The problem at this site was how to grip a sheet edge and its neighbouring loop, where greasy side chains lay mixed with charged ones and exposed backbone offered hydrogen bonds. The target was UPF0235 protein MB54_01215 from Actinomycetota, possibly one domain of it, and the binder was a nanobody. All structures and binding outcomes here were computed, not measured.

Target: MSCILEVLVFPRASKNDVRYDHGVIKIRVNEAPVNGRANEAARKELAKALGLKRARVSVLTGTTARTKRFHIEGLNELEALSRLGR

Starting nanobody: QVQLQESGGGLVQAGGSLRLSCAGSGRLSSFYIVAWFRQAPGKEREFVSSISIDDGSTVYRDSVKGRFTIARDNAANAVYLQMNSLKPEDTAVYYCAAFGRGRYGFYWGQGTQVTVSS

Co-folded model of the target and the binder:
Amino acid sequence: MSCILEVLVFPRASKNDVRYDHGVIKIRVNEAPVNGRANEAARKELAKALGLKRARVSVLTGTTARTKRFHIEGLNELEALSRLGR
Amino acid sequence: QVQLQESGGGLVQAGGSLRLSCAGSGRLSSFYIVAWFRQAPGKEREFVSSISIDDGSTVYRDSVKGRFTIARDNAANAVYLQMNSLKPEDTAVYYCAAFGRGRYGFYWGQGTQVTVSS
Repeated sequence: MSCILEVLVFPRASKNDVRYDHGVIKIRVNEAPVNGRANEAARKELAKALGLKRARVSVLTGTTARTKRFHIEGLNELEALSRLGR
Repeated sequence: QVQLQESGGGLVQAGGSLRLSCAGSGRLSSFYIVAWFRQAPGKEREFVSSISIDDGSTVYRDSVKGRFTIARDNAANAVYLQMNSLKPEDTAVYYCAAFGRGRYGFYWGQGTQVTVSS
């Protein structure tokens, strides 16, 4: 089973975190928003928050928007959101 | 229901090239993302590359950047993965996946074997 999660990524933050508020997943990363650095940091933070190996989390959307799409291997959407809301 | 079929796999020596193709029984332009994943024996399936159907943007795992190119051909209703400078570490079954908007579902092909000999 798998799902896709829509996430707002905020680069250049003072710390790394993952929040699930009001139906929105937000990831703050202390990385520049260039050369895939912010995307890779967000992937690592999302995998950590879900309790998954990094290989199970992939960035699927390209380069331009704060809204990113991540593929999650091994969880359906309801289970993934439940883990983020703990 | 959409069925996806991969083709173009095979045995190739290191440094060689292969072009994988993913064809769908329905229109691939109806999905918002088409992607390639791969799985080597004893390992978890891992992301390789994706293309957004809306704007054509692409994503690559770091280990394939500069060697692999994903592209779509709407007239042929297909997505391709051009794989150059192949390494033994690229040996895997390669899967095409199409991701639908909302709750329209995800579709996976049966996979095509790529074997890179040293």

Numbering runs sequentially along each chain, without an antibody scheme. In the starting model, the binder's CDR3 lay across the target's Ser2, Cys3, Ile4, Leu60 and His71, while CDR1 and CDR2 met the loop at Leu60 and Thr61. Binder framework residues Glu44 and Arg45 formed salt bridges, the first with target Lys53 and Arg56, the second with Glu73.

The first step was V34I in CDR1, where valine had no steady contact with the target. Computationally, the variant bound comparably to the running best, the starting design. Isoleucine made no lasting contact either, so its extra carbon probably had nothing to act on. Valine stayed.

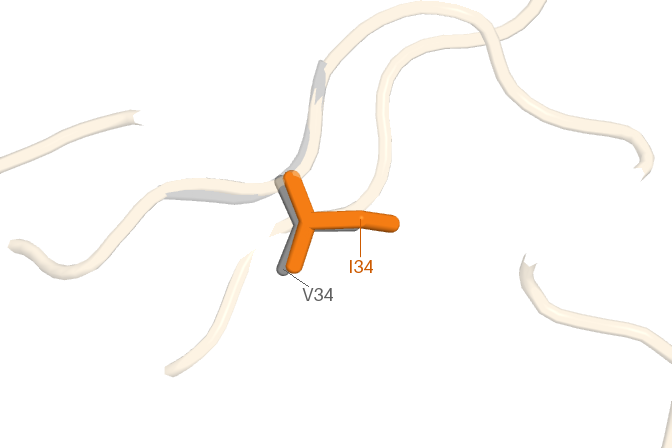
V34I, with no target residue near enough to draw; close-ups show the old side chain in gray, the new in orange and target residues in blue. Each close-up shows one of several predicted models, with close polar atoms joined by dashes; only those that persist from model to model count as bonds in the text.

Next came I33T, replacing a CDR1 isoleucine that rested against target Leu60 and Thr61. My read on the prediction: probably a large loss in affinity. The model found no reliable way to seat this variant. Threonine keeps the branched shape but adds a hydroxyl, which may have been unwelcome beside a leucine. It was dropped.

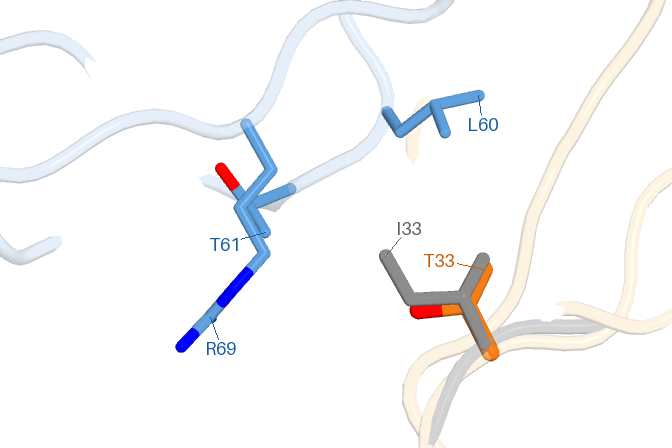
I33T overlaid on the earlier pose, with target Leu60, Thr61 and Arg69.

F99Y added a hydroxyl to the CDR3 ring lying against target Ile4, Leu60 and His71. This binder was a stronger predicted hit and became the running best. Tyrosine kept the Ile4 and Leu60 contacts and hydrogen-bonded to His71, although binder Phe106 lost touch with Ile4. The likely benefit was a polar partner for the histidine without giving up the ring.

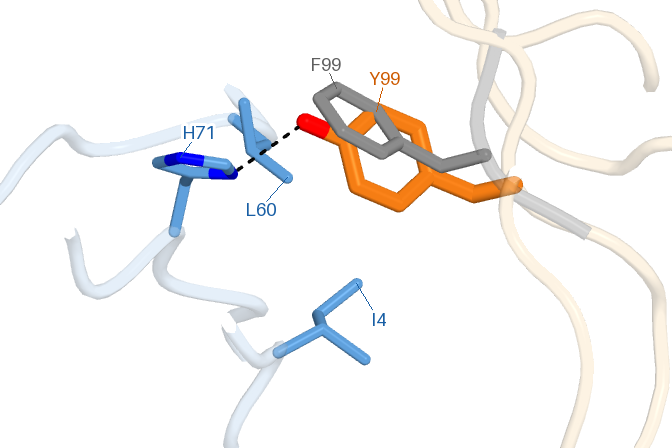
F99Y with target Ile4, Leu60 and His71.

S50W replaced a CDR2 serine that hydrogen-bonded to the backbone of target Leu60. The binder bearing it underperformed the running best by a wide margin in the prediction, and was discarded. Its placement was uncertain, but an indole probably could not fit where a small hydroxyl had approached the backbone.

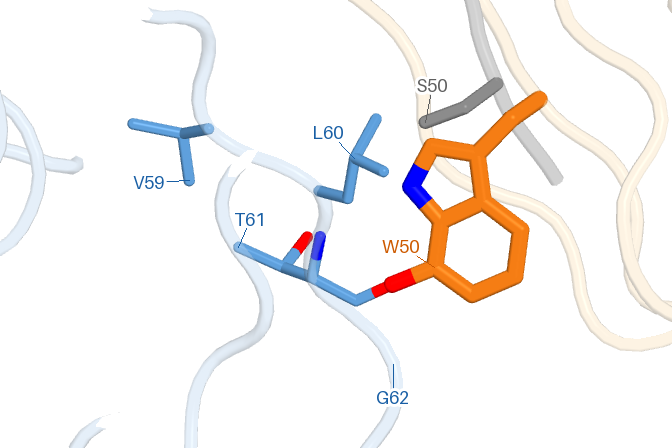
S50W with target Val59, Leu60, Thr61 and Gly62.

I33A shortened the CDR1 isoleucine, which by now touched target Leu60 and Arg69. In silico, it was expected to raise affinity, and it was carried forward. Alanine only grazed Thr61. Binder Phe106 regained target Ile4, while binder Phe47 and Val59 lost their packing against Leu60 and Thr61, respectively. Taken with the threonine result, this suggested that a small, unbranched, nonpolar residue let the surfaces settle better.

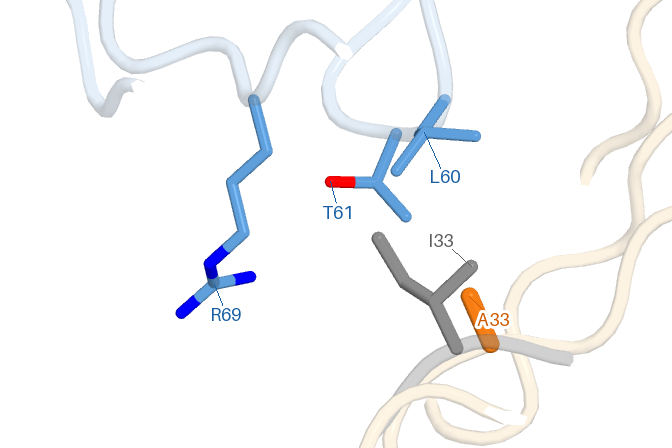
I33A with target Leu60, Thr61 and Arg69.

S50Y returned to the serine that hydrogen-bonded to target Leu60 and now also nestled against it. Computationally, the variant bound very unfavorably compared with the running best, so serine stayed. No trustworthy arrangement emerged. Tyrosine has a hydroxyl too, but on the far end of a ring, and bulk was the likely trouble with both aromatics.

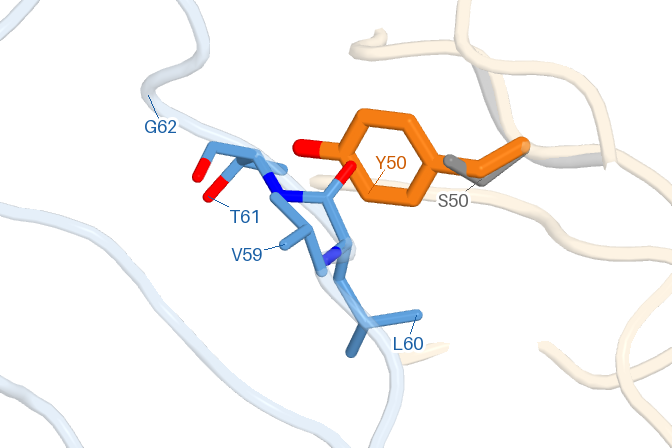
S50Y overlaid on the earlier pose, with target Val59, Leu60, Thr61 and Gly62.

V59A trimmed a CDR2 valine that brushed the target's Val59, Leu60 and Thr63. I read the prediction as a probable loss in affinity, and valine was retained. Alanine skimmed only target Val59. Binder Tyr32 picked up Leu60, but binder Ser50 left that residue and bonded to the backbone of target Val59 instead. The valine may have helped hold CDR2 in register.

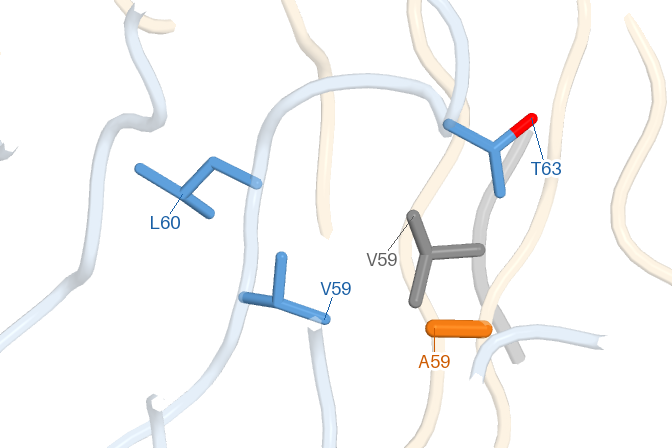
V59A with the target's Val59, Leu60 and Thr63.

Y99S removed the ring that contacted target Ile4, Leu60 and His71 and hydrogen-bonded to the histidine. The result was a much weaker predicted hit than the running best and was set aside. The model could not place it with confidence. Serine was presumably too short to cover the hydrophobic pair or deliver its hydroxyl to His71.

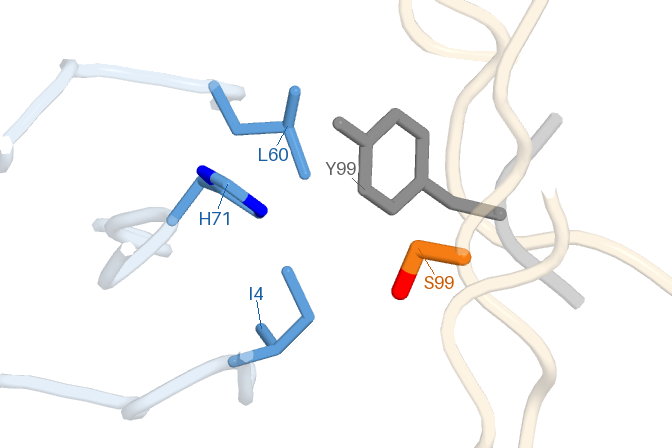
Y99S with target Ile4, Leu60 and His71.

Y32S changed a CDR1 tyrosine that leaned on target Thr61 and Arg69. In the model, this binder fell far behind the running best, and tyrosine stayed. Serine did hydrogen-bond to Arg69, but that apparently could not replace a broad ring lying against both residues.

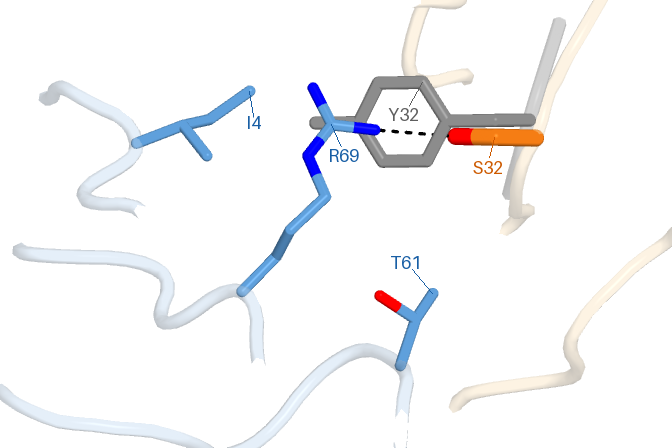
Y32S with target Ile4, Thr61 and Arg69.

Y99L put an aliphatic side chain in place of the tyrosine spanning target Ile4, Leu60 and His71. In silico, it was expected to lower affinity sharply, and it was not kept. There was no dependable docked structure to inspect. Greasiness alone seemed insufficient, since leucine lacks both the flat face and the hydroxyl.

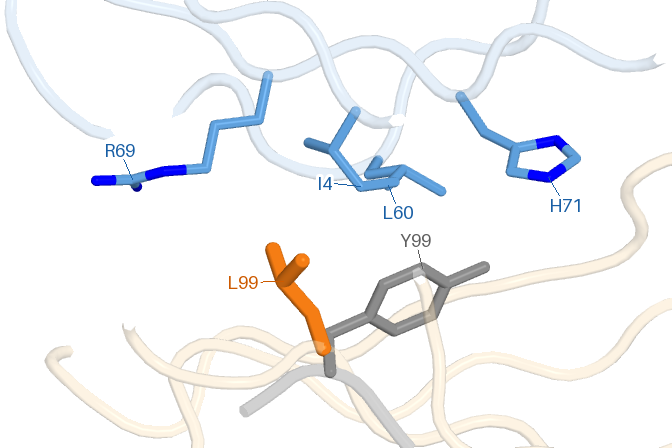
Y99L with target Ile4, Leu60, Arg69 and His71.

F106M replaced a CDR3 ring lying against target Ser2, Cys3, Ile4 and His71. Computationally, the variant bound favorably compared with the running best and took its place. Methionine touched the same residues, and binder Ala33 gained contact with Leu60. The contacts alone did not explain the gain, though a flexible chain may have followed the strand more closely.

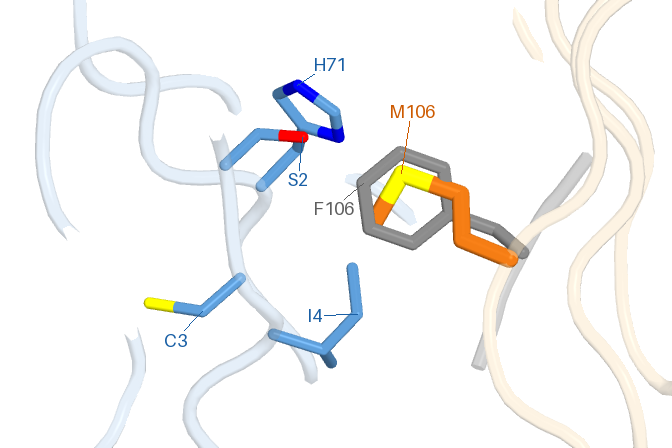
F106M with target Ser2, Cys3, Ile4 and His71.

R103I removed a charge from CDR3, at an arginine with no persistent target contact at that stage. My read on the prediction: probably no real difference. Isoleucine found no partner either, which likely explained the indifference. Arginine remained.

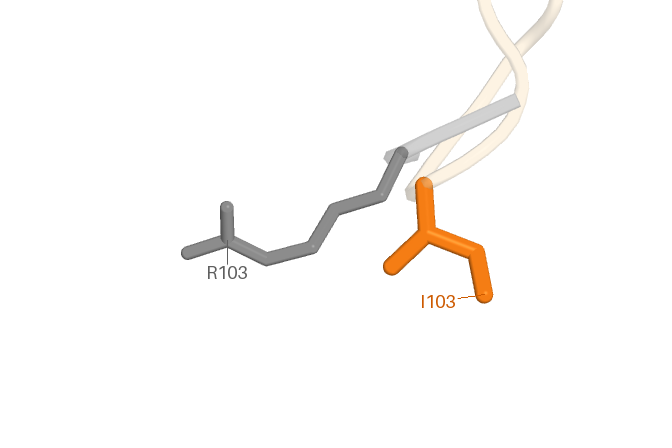
R103I, with no target residue close enough to draw.

Y99G stripped away the whole side chain that met target Ile4, Leu60 and His71. This was a far weaker predicted hit than the running best, so tyrosine stayed. Glycine held no steady contact. Binder Met106 shifted from Ser2 and Cys3 to Leu60, binder Trp108 lost His71, and binder Tyr104 reached Glu77. The ring appeared to have organized its neighbours as well.

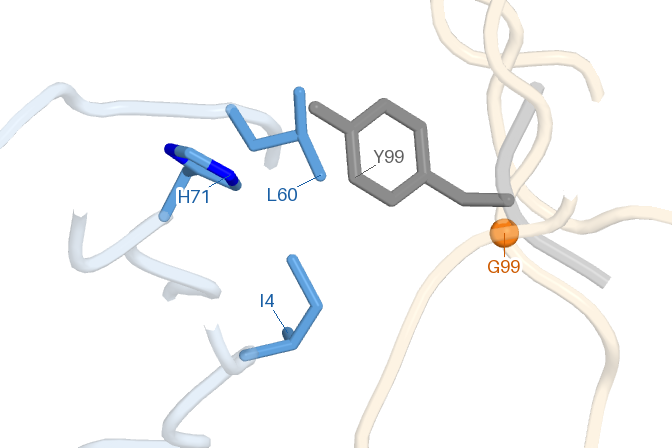
Y99G with target Ile4, Leu60 and His71.

S52L enlarged a CDR2 serine that sat against target Thr61. The binder bearing it was predicted to underperform the running best badly, and was dropped. Leucine still touched Thr61, and the backbone of binder Gly100 bonded to Arg69, but binder Ala33 lost Leu60. The added bulk may have propped the surfaces apart.

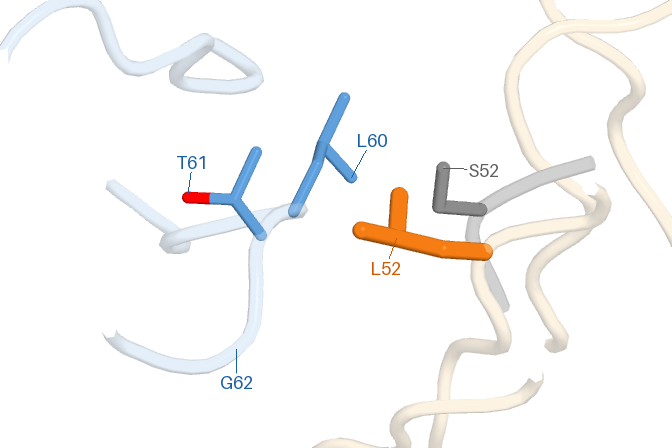
S52L with target Leu60, Thr61 and Gly62.

M106I introduced a branch where methionine contacted target Ser2, Cys3, Ile4 and His71. In silico, it was not expected to alter affinity appreciably, and methionine was kept. Isoleucine lost His71 but held the rest, suggesting that covering the target's first strand mattered more here.

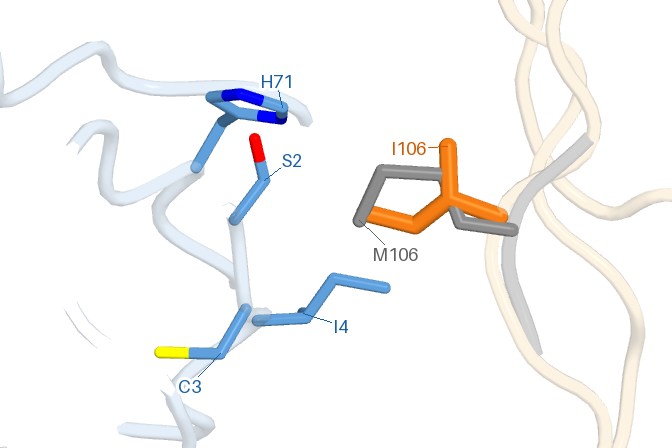
M106I with target Ser2, Cys3, Ile4 and His71.

S52G removed the serine side chain beside target Thr61. Computationally, the variant bound more favorably and became the running best. Glycine only brushed Leu60 and Thr61, but binder Tyr32 gained contact with both, and binder Ser57 hydrogen-bonded to the Gly62 backbone. Binder Ala33 lost Leu60, and Tyr99 lost its packing against His71 while keeping the hydrogen bond. As the leucine result also suggested, less bulk probably let the target loop come closer.

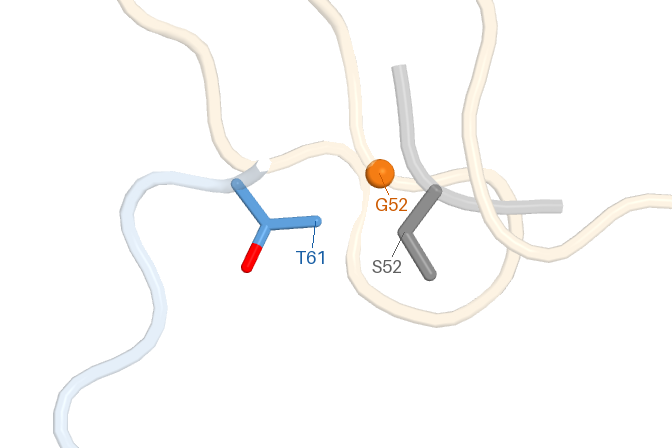
S52G with target Thr61.

M106Y put a ring in place of the methionine against target Ser2, Cys3, Ile4 and His71. I read the prediction as a probable large loss in affinity, so methionine stayed. Tyrosine touched Ser2 and Ile4 and hydrogen-bonded to Ser2's side chain and backbone, but gave up Cys3 and His71. Binder Tyr32 lost Leu60, and binder Ser57 lost Gly62. The longer, polar ring may have levered the binder off the loop.

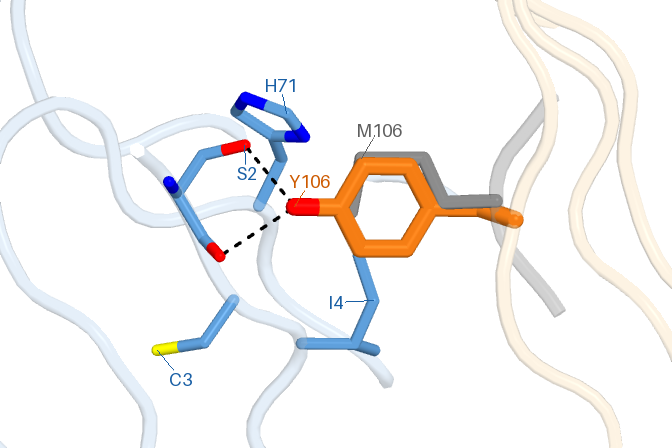
M106Y with target Ser2, Cys3, Ile4 and His71.

The best design overall carried I33A+S52G+F99Y+F106M. It was predicted to bind far better than the start, with a confidently modelled interface.

Final nanobody: QVQLQESGGGLVQAGGSLRLSCAGSGRLSSFYAVAWFRQAPGKEREFVSSIGIDDGSTVYRDSVKGRFTIARDNAANAVYLQMNSLKPEDTAVYYCAAYGRGRYGMYWGQGTQVTVSS

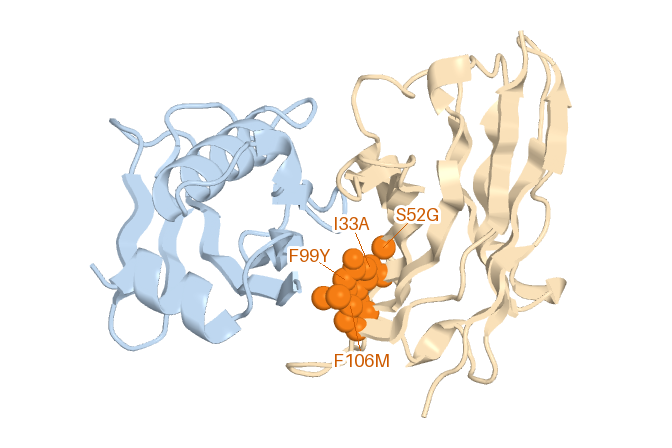
The final complex, with the target pale blue, the binder pale orange and side chains that differ from the start as orange spheres.

For this target, the predictions favored an aromatic at binder position 99, ideally tyrosine, covering target Ile4 and Leu60 and hydrogen-bonding to His71. They also favored keeping Tyr32 against Leu60, Thr61 and Arg69, and an aliphatic methionine or isoleucine at 106 along Ser2 to Ile4. Facing the target's Leu60 to Thr63 loop, they preferred small binder residues, namely Ala33, Ser50 and Gly52, with Val59 in support.

The final model also had binder Phe37 and Trp108 against His71, CDR3 backbone bonds to Arg69, and salt bridges from binder Glu44, Arg45 and Arg103 to target Arg56, Glu73 and Glu77, respectively. Of these binder side chains, only Arg103 was varied, before its bridge appeared. The predictions argued against bulk at 50 or 52, threonine at 33, alanine at 59, tyrosine at 106, and losing the ring at 32 or 99.